# Tuning a minibinder against a Zobellviridae tail fiber protein

The target is a tail fiber protein from Zobellviridae: MADTLHSSLTGSDLHESKGASSASSGQVAIANGAGAAVFGFLAYSQLTGTPTQPAFSLNGGTVATAPLVKVYTTTASSGQWSVAPTGFTTIWGVFATALDAANPTVATVATVSTSTITGKNVLTNSVTPTGTQATQVLVIGV

The starting binder: SEAEERRRALIQLEIQKLQAKLQMLSQIIDYYAGRPVDPENQRMLDEIYNQTAERIAALRAAL

Computed backbone of the complex, before any changes:
């Protein structure tokens, strides 16, 4: 029996590596370590050399712990707001944003702890806290 | 006027703060893009990024 010429392949064998017709979208042919290639998803752990994935940096150093990111939304009362974060052992940073469609309102952060974050919203022409803005508080830490 | 100059300066400082927020968000988004993460967290980060960019545009329009 003569071997099938590659140029004479048709149907499920045409234009495909062995097993490709059974592969899922996004799979690649991966060597199985036993002299064959099979289709599978490439795991990040299978990459070697210098990865292109950027490292997360804190204070100029590489941080091994993945960040915990939580967003809290609150409504200010006379420009004052408070949120109660949960699940943080340490807070690295807080960004408060006043979502004020009508005015260029600035949110400031006054106190930060793993159980309470407070702040004040001011118009750009006043130091007196004012308004009832929705306030987005982005908290980053572990 | 002096009051108008202060208003514009404070808006510019808020824009700078929000640009720093976008840089931090980009770093977090890039960190998660290379890892198996909860898709809802990715969607949340993208949404916050877009809302922050929209806020910057609104502040620039107020200058």
């Amino acid at each position: 029996m003569a071997d099938t010429l590659h140029s004479s392949l048709t149907g499920s064998d045409l234009h495909e590596s062995k097993g490709a017709s059974s592969a899922s979208s996004g799979q690649v042919a991966i060597a199985n370590g036993a002299g064959a290639a099979v289709f599978g998803f490439l795991a990040y752990s299978q990459l070697t050399g210098t990865p292109t994935q950027p490292a997360f940096s804190l204070n100029g150093g590489t941080v091994a712990t993945a960040p915990l990111v939580k967003v809290y939304t609150t409504t200010a009362s006379s420009g004052q707001w408070s949120v109660a974060p949960t699940g943080f052992t340490t807070i690295w940073g807080v960004f408060a944003t006043a979502l004020d469609a009508a005015n260029p309102t600035v949110a400031t952060v006054a106190t930060v702890s793993t159980s309470t974050i407070t702040g004040k919203n001011v118009l750009t022409n006043s130091v007196t806290p004012t308004g009832t803005q929705a306030t987005q508080v982005l908290v980053i830490g572990v | 006027s002096e009051a108008e100059e202060r208003r514009r300066a404070l808006i510019q400082l808020e824009i700078q703060k929000l640009q720093a927020k976008l840089q931090m968000l980009s770093q977090i988004i890039d960190y998660y893009a290379g890892r198996p993460v909860d898709p809802e967290n990715q969607r949340m980060l993208d949404e916050i990024y877009n809302q922050t960019a929209e806020r910057i545009a609104a502040l620039r329009a107020a200058l």

Nothing here has been measured in a lab; all structures and effects on binding are computed predictions.

## 1. Leu10Thr and Arg55His

Leu10, in the binder's first helix, rests against the target's Thr124. Arg55, in its second, hydrogen-bonds to the target backbone at Ala98, Asp100, Asn103 and Thr105. Does mutating both improve or worsen binding?

Result: It worsens predicted binding, and no reliable complex emerges. Histidine is probably too short to replace arginine's bonds, though either mutation could be responsible.

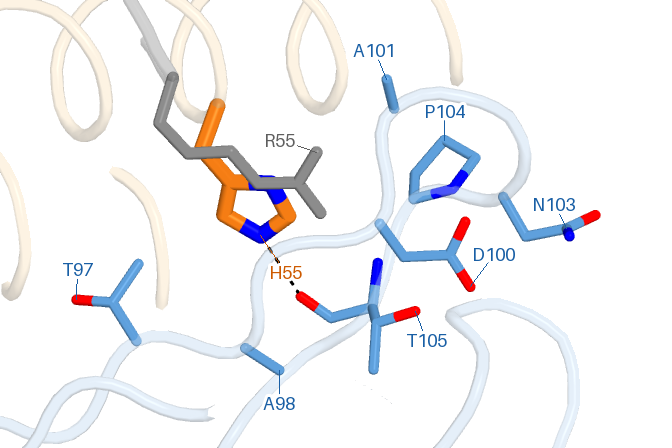
Arg55His near the target's Ala98, Asp100, Asn103 and Thr105, with the old side chain gray, the new one orange and target residues blue. The close-ups each come from a single predicted structure, whose polar contacts are dashed; the description keeps to bonds found in a majority of the models.

## 2. Lys17Met and Ala20Glu

In the first helix, Lys17 hydrogen-bonds to the backbone of the target's Ala96 and Ala107, while Ala20 grazes its Phe95. How well does the binder bind after these mutations?

Result: Much less well, by prediction, with no dependable pose. Methionine cannot make lysine's bonds, which may matter in this parent sequence.

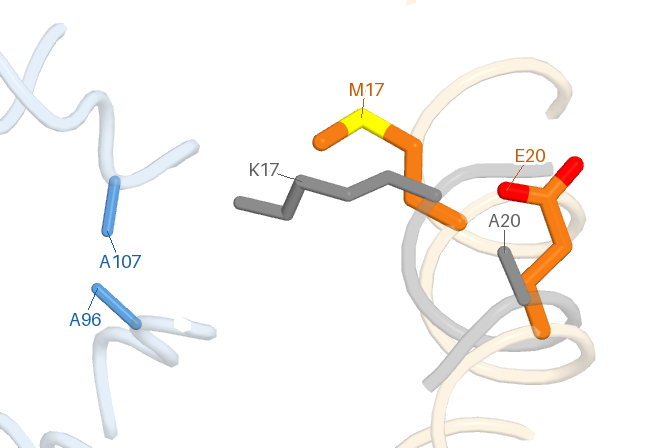
Lys17Met and Ala20Glu beside the target's Ala96 and Ala107.

## 3. Lys17Met and Asn41Phe

This candidate again replaces Lys17 and its backbone bonds, along with second-helix Asn41, which has no lasting target contact. Would it hurt the binder's grip?

Result: Yes, binding is predicted to weaken. The placement is too uncertain for contacts to explain why.

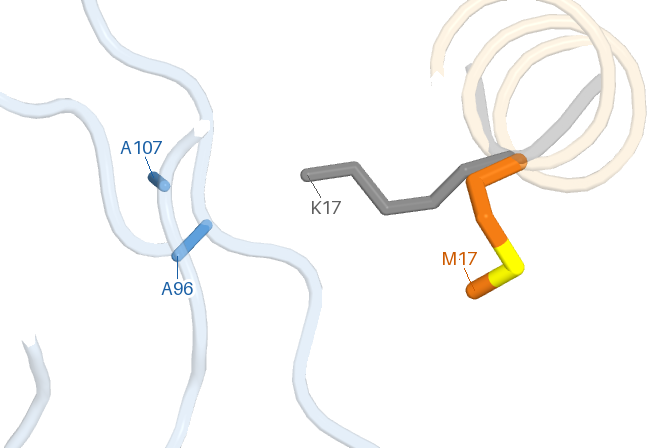
Lys17Met near the target's Ala96 and Ala107.

## 4. Lys17Met and Ile48Gln

Here Lys17Met accompanies a mutation at second-helix Ile48, which lies against the target's Val71 and Gln136. Is binding better or worse?

Result: Far worse in the model, again without a trustworthy pose. Lys17Met is common to three setbacks, suggesting that the starting design relies on that lysine.

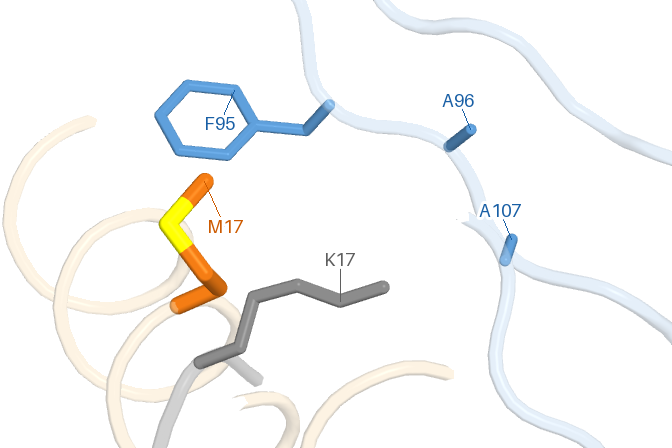
Lys17Met with the target's Phe95, Ala96 and Ala107.

## 5. Leu18Val and Arg55Glu

First-helix Leu18 sits against the target's Thr97, and Arg55 bonds to the backbone just beyond it. How does the binder fare with both replaced?

Result: It is expected to bind far less well, and finds no convincing position. Glutamate cannot donate hydrogen bonds to backbone carbonyls and may repel the target's Asp100. Valine also suits helices less than leucine does.

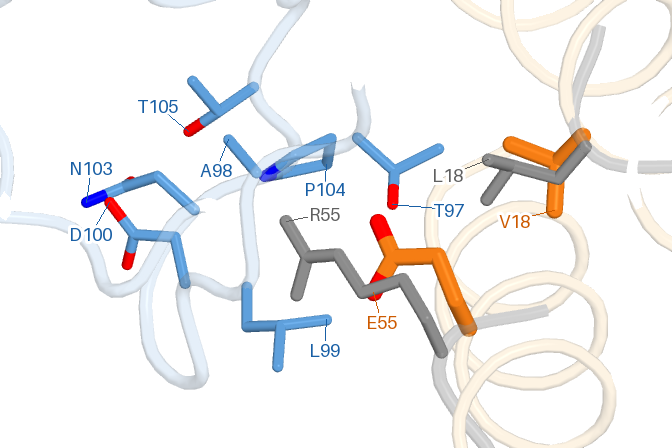
Arg55Glu and Leu18Val around the target's Thr97, Ala98, Asp100 and Thr105.

## 6. Gln27Phe and Ala33Gly

Late in the first helix, Gln27 leans on the target's Phe56 and Ala33 brushes its Gln53. Would these mutations loosen the grip?

Result: No, predicted binding holds about steady. Neither new residue keeps a consistent contact, and the binder's Lys21 and Met24 lose the target's Leu138 and Phe56, respectively. Placing one aromatic ring near another does not guarantee stacking. The parent sequence stays.

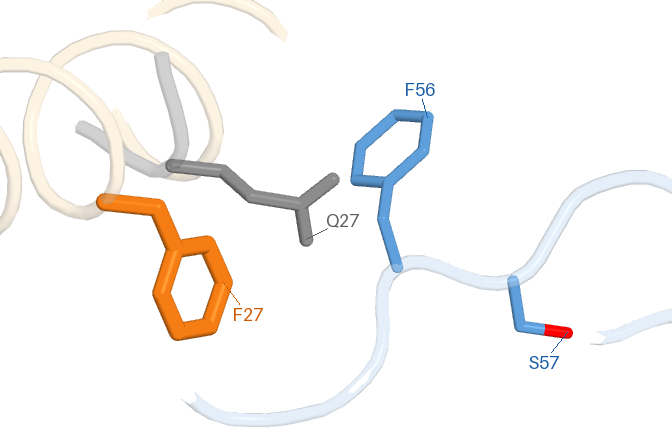
Gln27Phe beside the target's Phe56 and Ser57.

## 7. Leu18Gln and Ile48Gln

Leu18 meets the target's Thr97, and Ile48 meets its Val71 and Gln136. Do two glutamines improve or worsen binding?

Result: They greatly improve predicted binding, and this becomes the parent sequence. Gln18 hydrogen-bonds to Thr97. Gln48 bonds to Gln136 while lying against the target's Val71 and Leu138. The binder's Met44 and Leu45 also reach the target's Val69, although Lys21 and Arg55 give up some hydrogen bonds.

Glutamine plausibly suits these partly polar strands because its stem can pack while its amide bonds. Neither mutation is isolated, and Ile48Gln fared badly alongside Lys17Met in candidate 4.

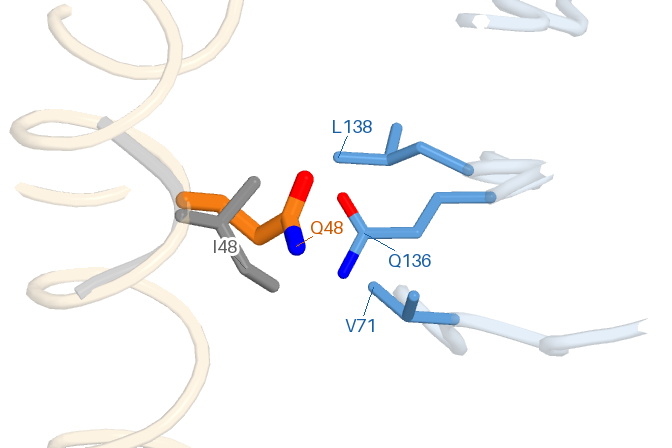
Ile48Gln with the target's Val71, Gln136 and Leu138, the old binder overlaid on the new pose.

## 8. Ile11Pro and Glu14Gln

In the first helix, Ile11 contacts the target's Pro104 and Thr124, and Glu14 skims its Ala96, Val106 and Ala107. How well does this candidate bind?

Result: Far less well than the parent sequence, the model predicts, with no reliable pose. Proline is the likelier cause, since it lacks the backbone hydrogen a helix needs.

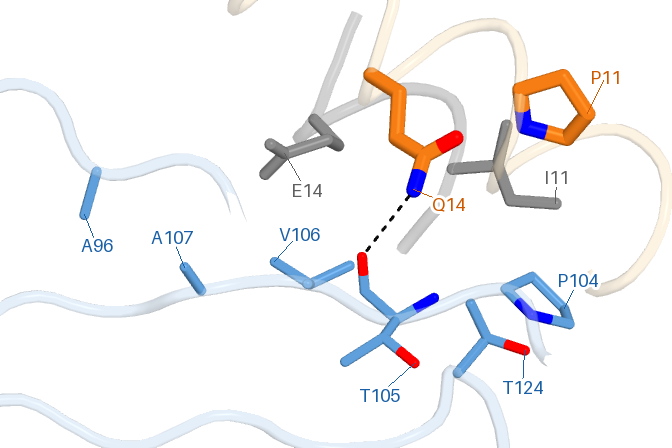
Glu14Gln and Ile11Pro near the target's Pro104, Val106 and Thr124.

## 9. Met24Tyr and Arg55Asn

First-helix Met24 nestles among the target's Phe56, Leu58, Phe95 and Ile140. Arg55 now bonds to the backbone of the target's Ala98 and Thr105. Would replacing them hurt?

Result: Yes, predicted binding weakens sharply. Tyr24 keeps only Phe95 and Ile140, Asn55 makes just glancing contact, and the binder's Gln18 loses its bond to the target's Thr97. A rigid ring may fit this hydrophobic patch less well than flexible methionine, and asparagine probably lacks arginine's reach.

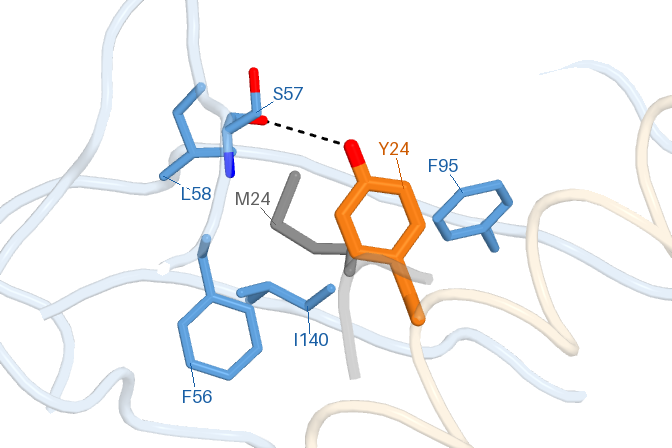
Met24Tyr among the target's Phe56, Leu58, Phe95 and Ile140.

## 10. Tyr31Ser and Ala62Met

First-helix Tyr31 covers the target's Phe56, Ala66 and Pro67. Ala62, near the binder's end, hardly reaches the target's Pro104. Does this pair help or harm binding?

Result: It harms predicted binding. Met62 settles against Pro104, but Ser31 only grazes the target's Pro54. The added contact probably cannot repay the loss of a broad aromatic surface.

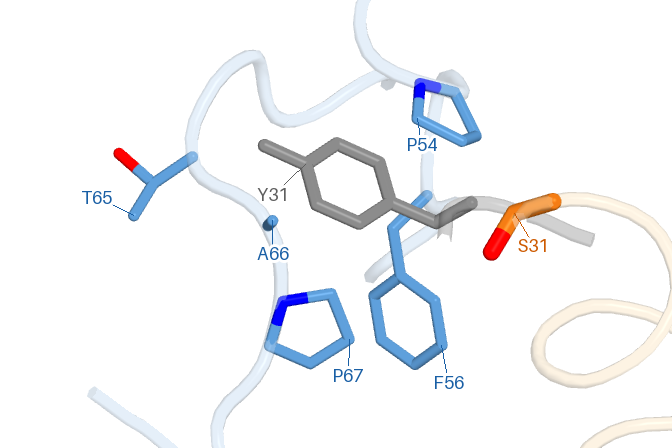
Tyr31Ser near the target's Pro54, Phe56, Ala66 and Pro67.

## 11. Asn41Phe and Leu59Arg

In the second helix, Asn41 has no regular partner and Leu59 only brushes the target's Pro104. How well does the binder bind after both mutations?

Result: Better, according to the model, so both carry forward. Phe41 rests on the target's Val69 and Arg59 on Pro104, though the binder's Lys21 loses its bond to the target's Thr97. Phenylalanine probably extends the hydrophobic contact, while arginine suits a loop bearing the target's acidic Asp100. Asn41Phe was also in the weaker candidate 3, so its value may depend on context.

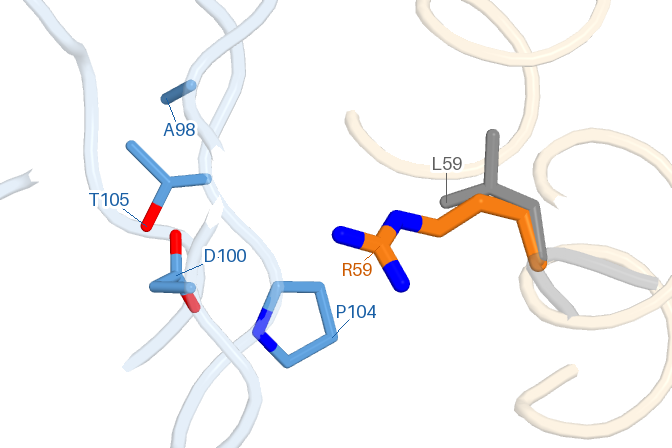
Leu59Arg beside the target's Ala98, Asp100, Pro104 and Thr105.

## 12. Lys17Met and Ala20Glu

Candidate 2's mutations return on the current parent sequence. Lys17 still bonds to the backbone of the target's Ala96 and Ala107, and Ala20 still grazes its Phe95. Would they hurt the grip here?

Result: No, they are predicted to improve it, and both are kept. Met17 lies against Phe95, which Glu20 scarcely touches. The binder's Arg6 gains contacts with the target's Ser126 and Val127, while Ile11 and Met24 each lose a contact. Perhaps the four mutations already adopted anchor the binder well enough to trade lysine's bonds for hydrophobic packing.

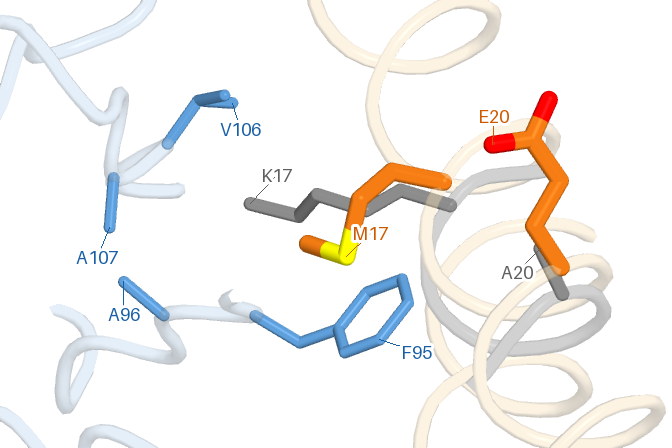
Lys17Met and Ala20Glu near the target's Phe95, Ala96 and Ala107.

## 13. Arg6Gln and Gln48Glu

Early in the first helix, Arg6 bonds to the backbone of the target's Leu123, Thr124 and Ser126. Gln48 bonds to the target's Gln136. Do these mutations improve or worsen binding?

Result: They greatly worsen predicted binding. Gln6 merely skims the loop, and Glu48 stays against the target's Val71 and Leu138 but loses the hydrogen bond. An unpaired charge beside those hydrophobic residues may add to the cost.

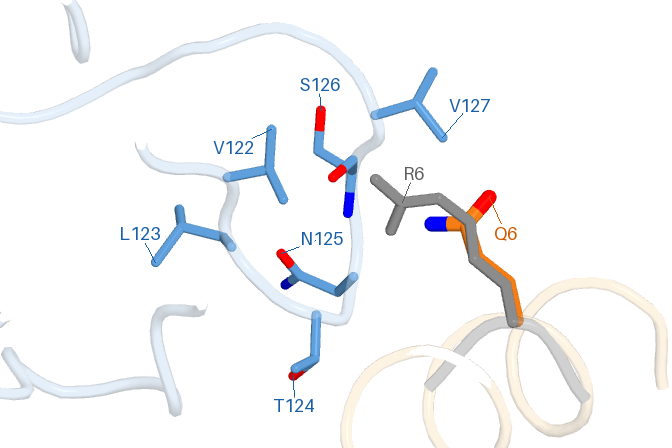
Arg6Gln along the target's Val122 to Val127.

## 14. Lys21Leu and Asp30Trp

In the first helix, Lys21 lies across the target's Phe95 and Leu138, and Asp30 just reaches its Pro54. How does binding look after both become hydrophobic?

Result: Much weaker, by prediction. Leu21 keeps both contacts and Trp30 rests on Pro54, but the binder's Pro36, Met44 and Gln48 lose the target's Tyr44, Val71 and Gln136, respectively. The binder may have shifted; the local contacts alone do not explain the drop.

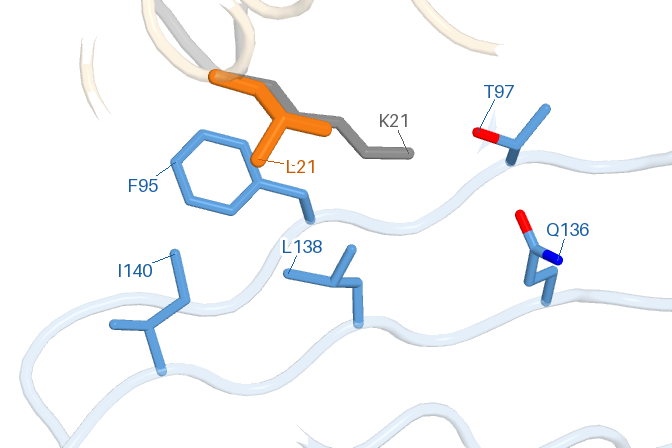
Lys21Leu near the target's Phe95, Thr97, Gln136 and Leu138.

## 15. Met17Leu and Lys21Arg

The binder's Met17 and Lys21 share the target's Phe95, and Lys21 also meets its Leu138. Would two conservative swaps hurt?

Result: Yes, binding is expected to weaken. Arg21 keeps its packing and adds a bond to the target's Thr97, but Leu17 only grazes Phe95, and the binder's Gln48 loses Leu138. Branched leucine may lack methionine's reach, or arginine may crowd its neighbors.

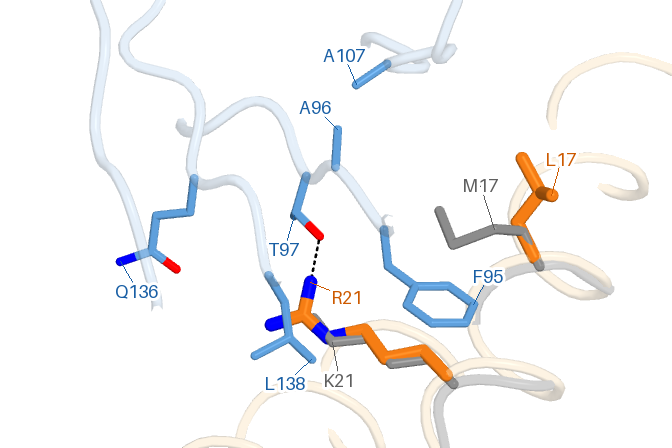
Lys21Arg and Met17Leu around the target's Phe95, Thr97 and Leu138.

## 16. Leu10Thr and Gln27Gly

The binder's Leu10 rests on the target's Thr124, and its Gln27 on the target's Phe56. Is binding better or worse with smaller residues?

Result: Far worse in the model. Thr10 contacts the target's Val106 and Thr124, but Gly27 hardly touches Phe56, and the binder's Arg6 loses two backbone bonds. Position 27 lost its contact harmlessly in candidate 6, so a helix loosened by glycine or threonine seems a likelier explanation.

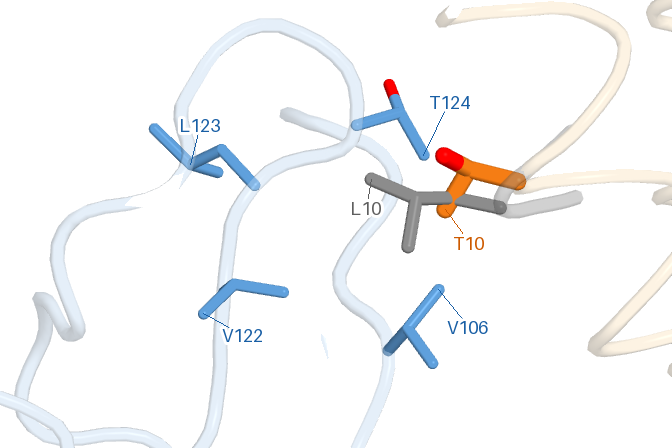
Leu10Thr beside the target's Val106, Val122, Leu123 and Thr124.

## 17. Glu20Val and Lys21Glu

The binder's Glu20 brushes the target's Phe95, while Lys21 spans its Phe95 and Leu138. How well does the binder bind after these mutations?

Result: Far less well, the model predicts, and no credible pose remains. Glutamate's shorter stem may bring a charge too close to the hydrophobic surface, though valine could contribute.

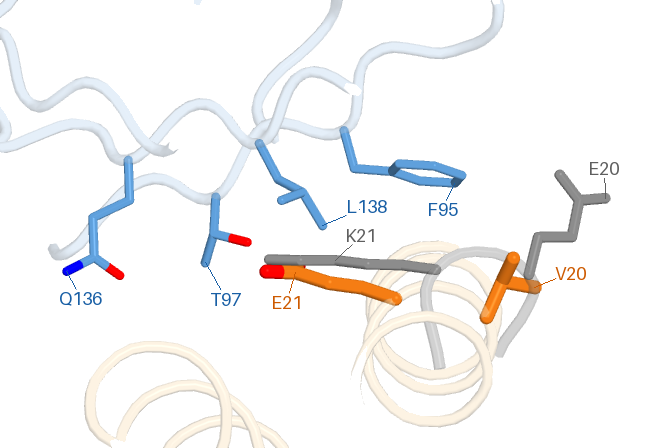
Lys21Glu and Glu20Val near the target's Phe95, Thr97, Gln136 and Leu138.

## What this target wants

The best design is candidate 12: SEAEERRRALIQLEIQMQQEKLQMLSQIIDYYAGRPVDPEFQRMLDEQYNQTAERIAARRAAL

It carries Lys17Met, Leu18Gln, Ala20Glu, Asn41Phe, Ile48Gln and Leu59Arg. Its modelled interface is confident, and its predicted binding is far better than the starting design's.

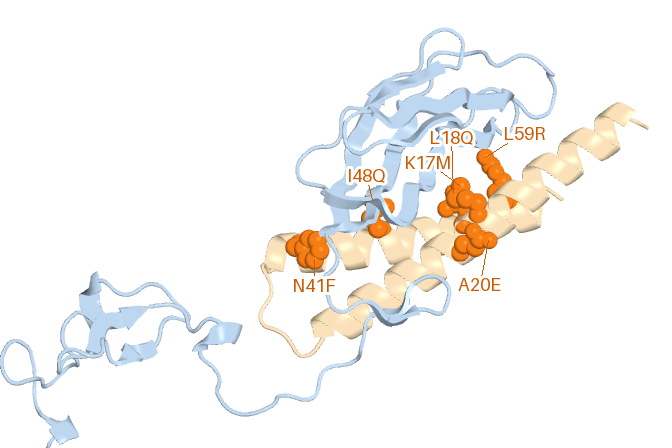
The final complex, with the target pale blue, the binder pale orange and side chains that differ from the start as orange spheres.

The predictions favor a hydrophobic center. The binder's Met17, Met24 and the stem of Lys21 cover the target's Phe95. Binder residues Ile28 and Tyr31 cover the target's Phe56 and Pro67, while Phe41, Met44 and Leu45 gather on its Val69.

Where the target's strands turn polar, the favored residue is neutral glutamine, at binder positions 18 and 48, bonding to the target's Thr97 and Gln136. Its loops favor long arginines: the binder's Arg6 bonds to the backbone around the target's Thr124, and Arg55 and Arg59 combine backbone bonds with salt bridges to the target's Asp100.

The predictions discourage shortening Arg6 or Arg55, replacing Lys21, swapping Met24 for a ring, shrinking Tyr31, making position 48 acidic, or putting proline or glycine deep within the first helix. Every mutation was tried in a pair, so these preferences are inferences, and context counts: Lys17Met is favored only after the interface has improved elsewhere.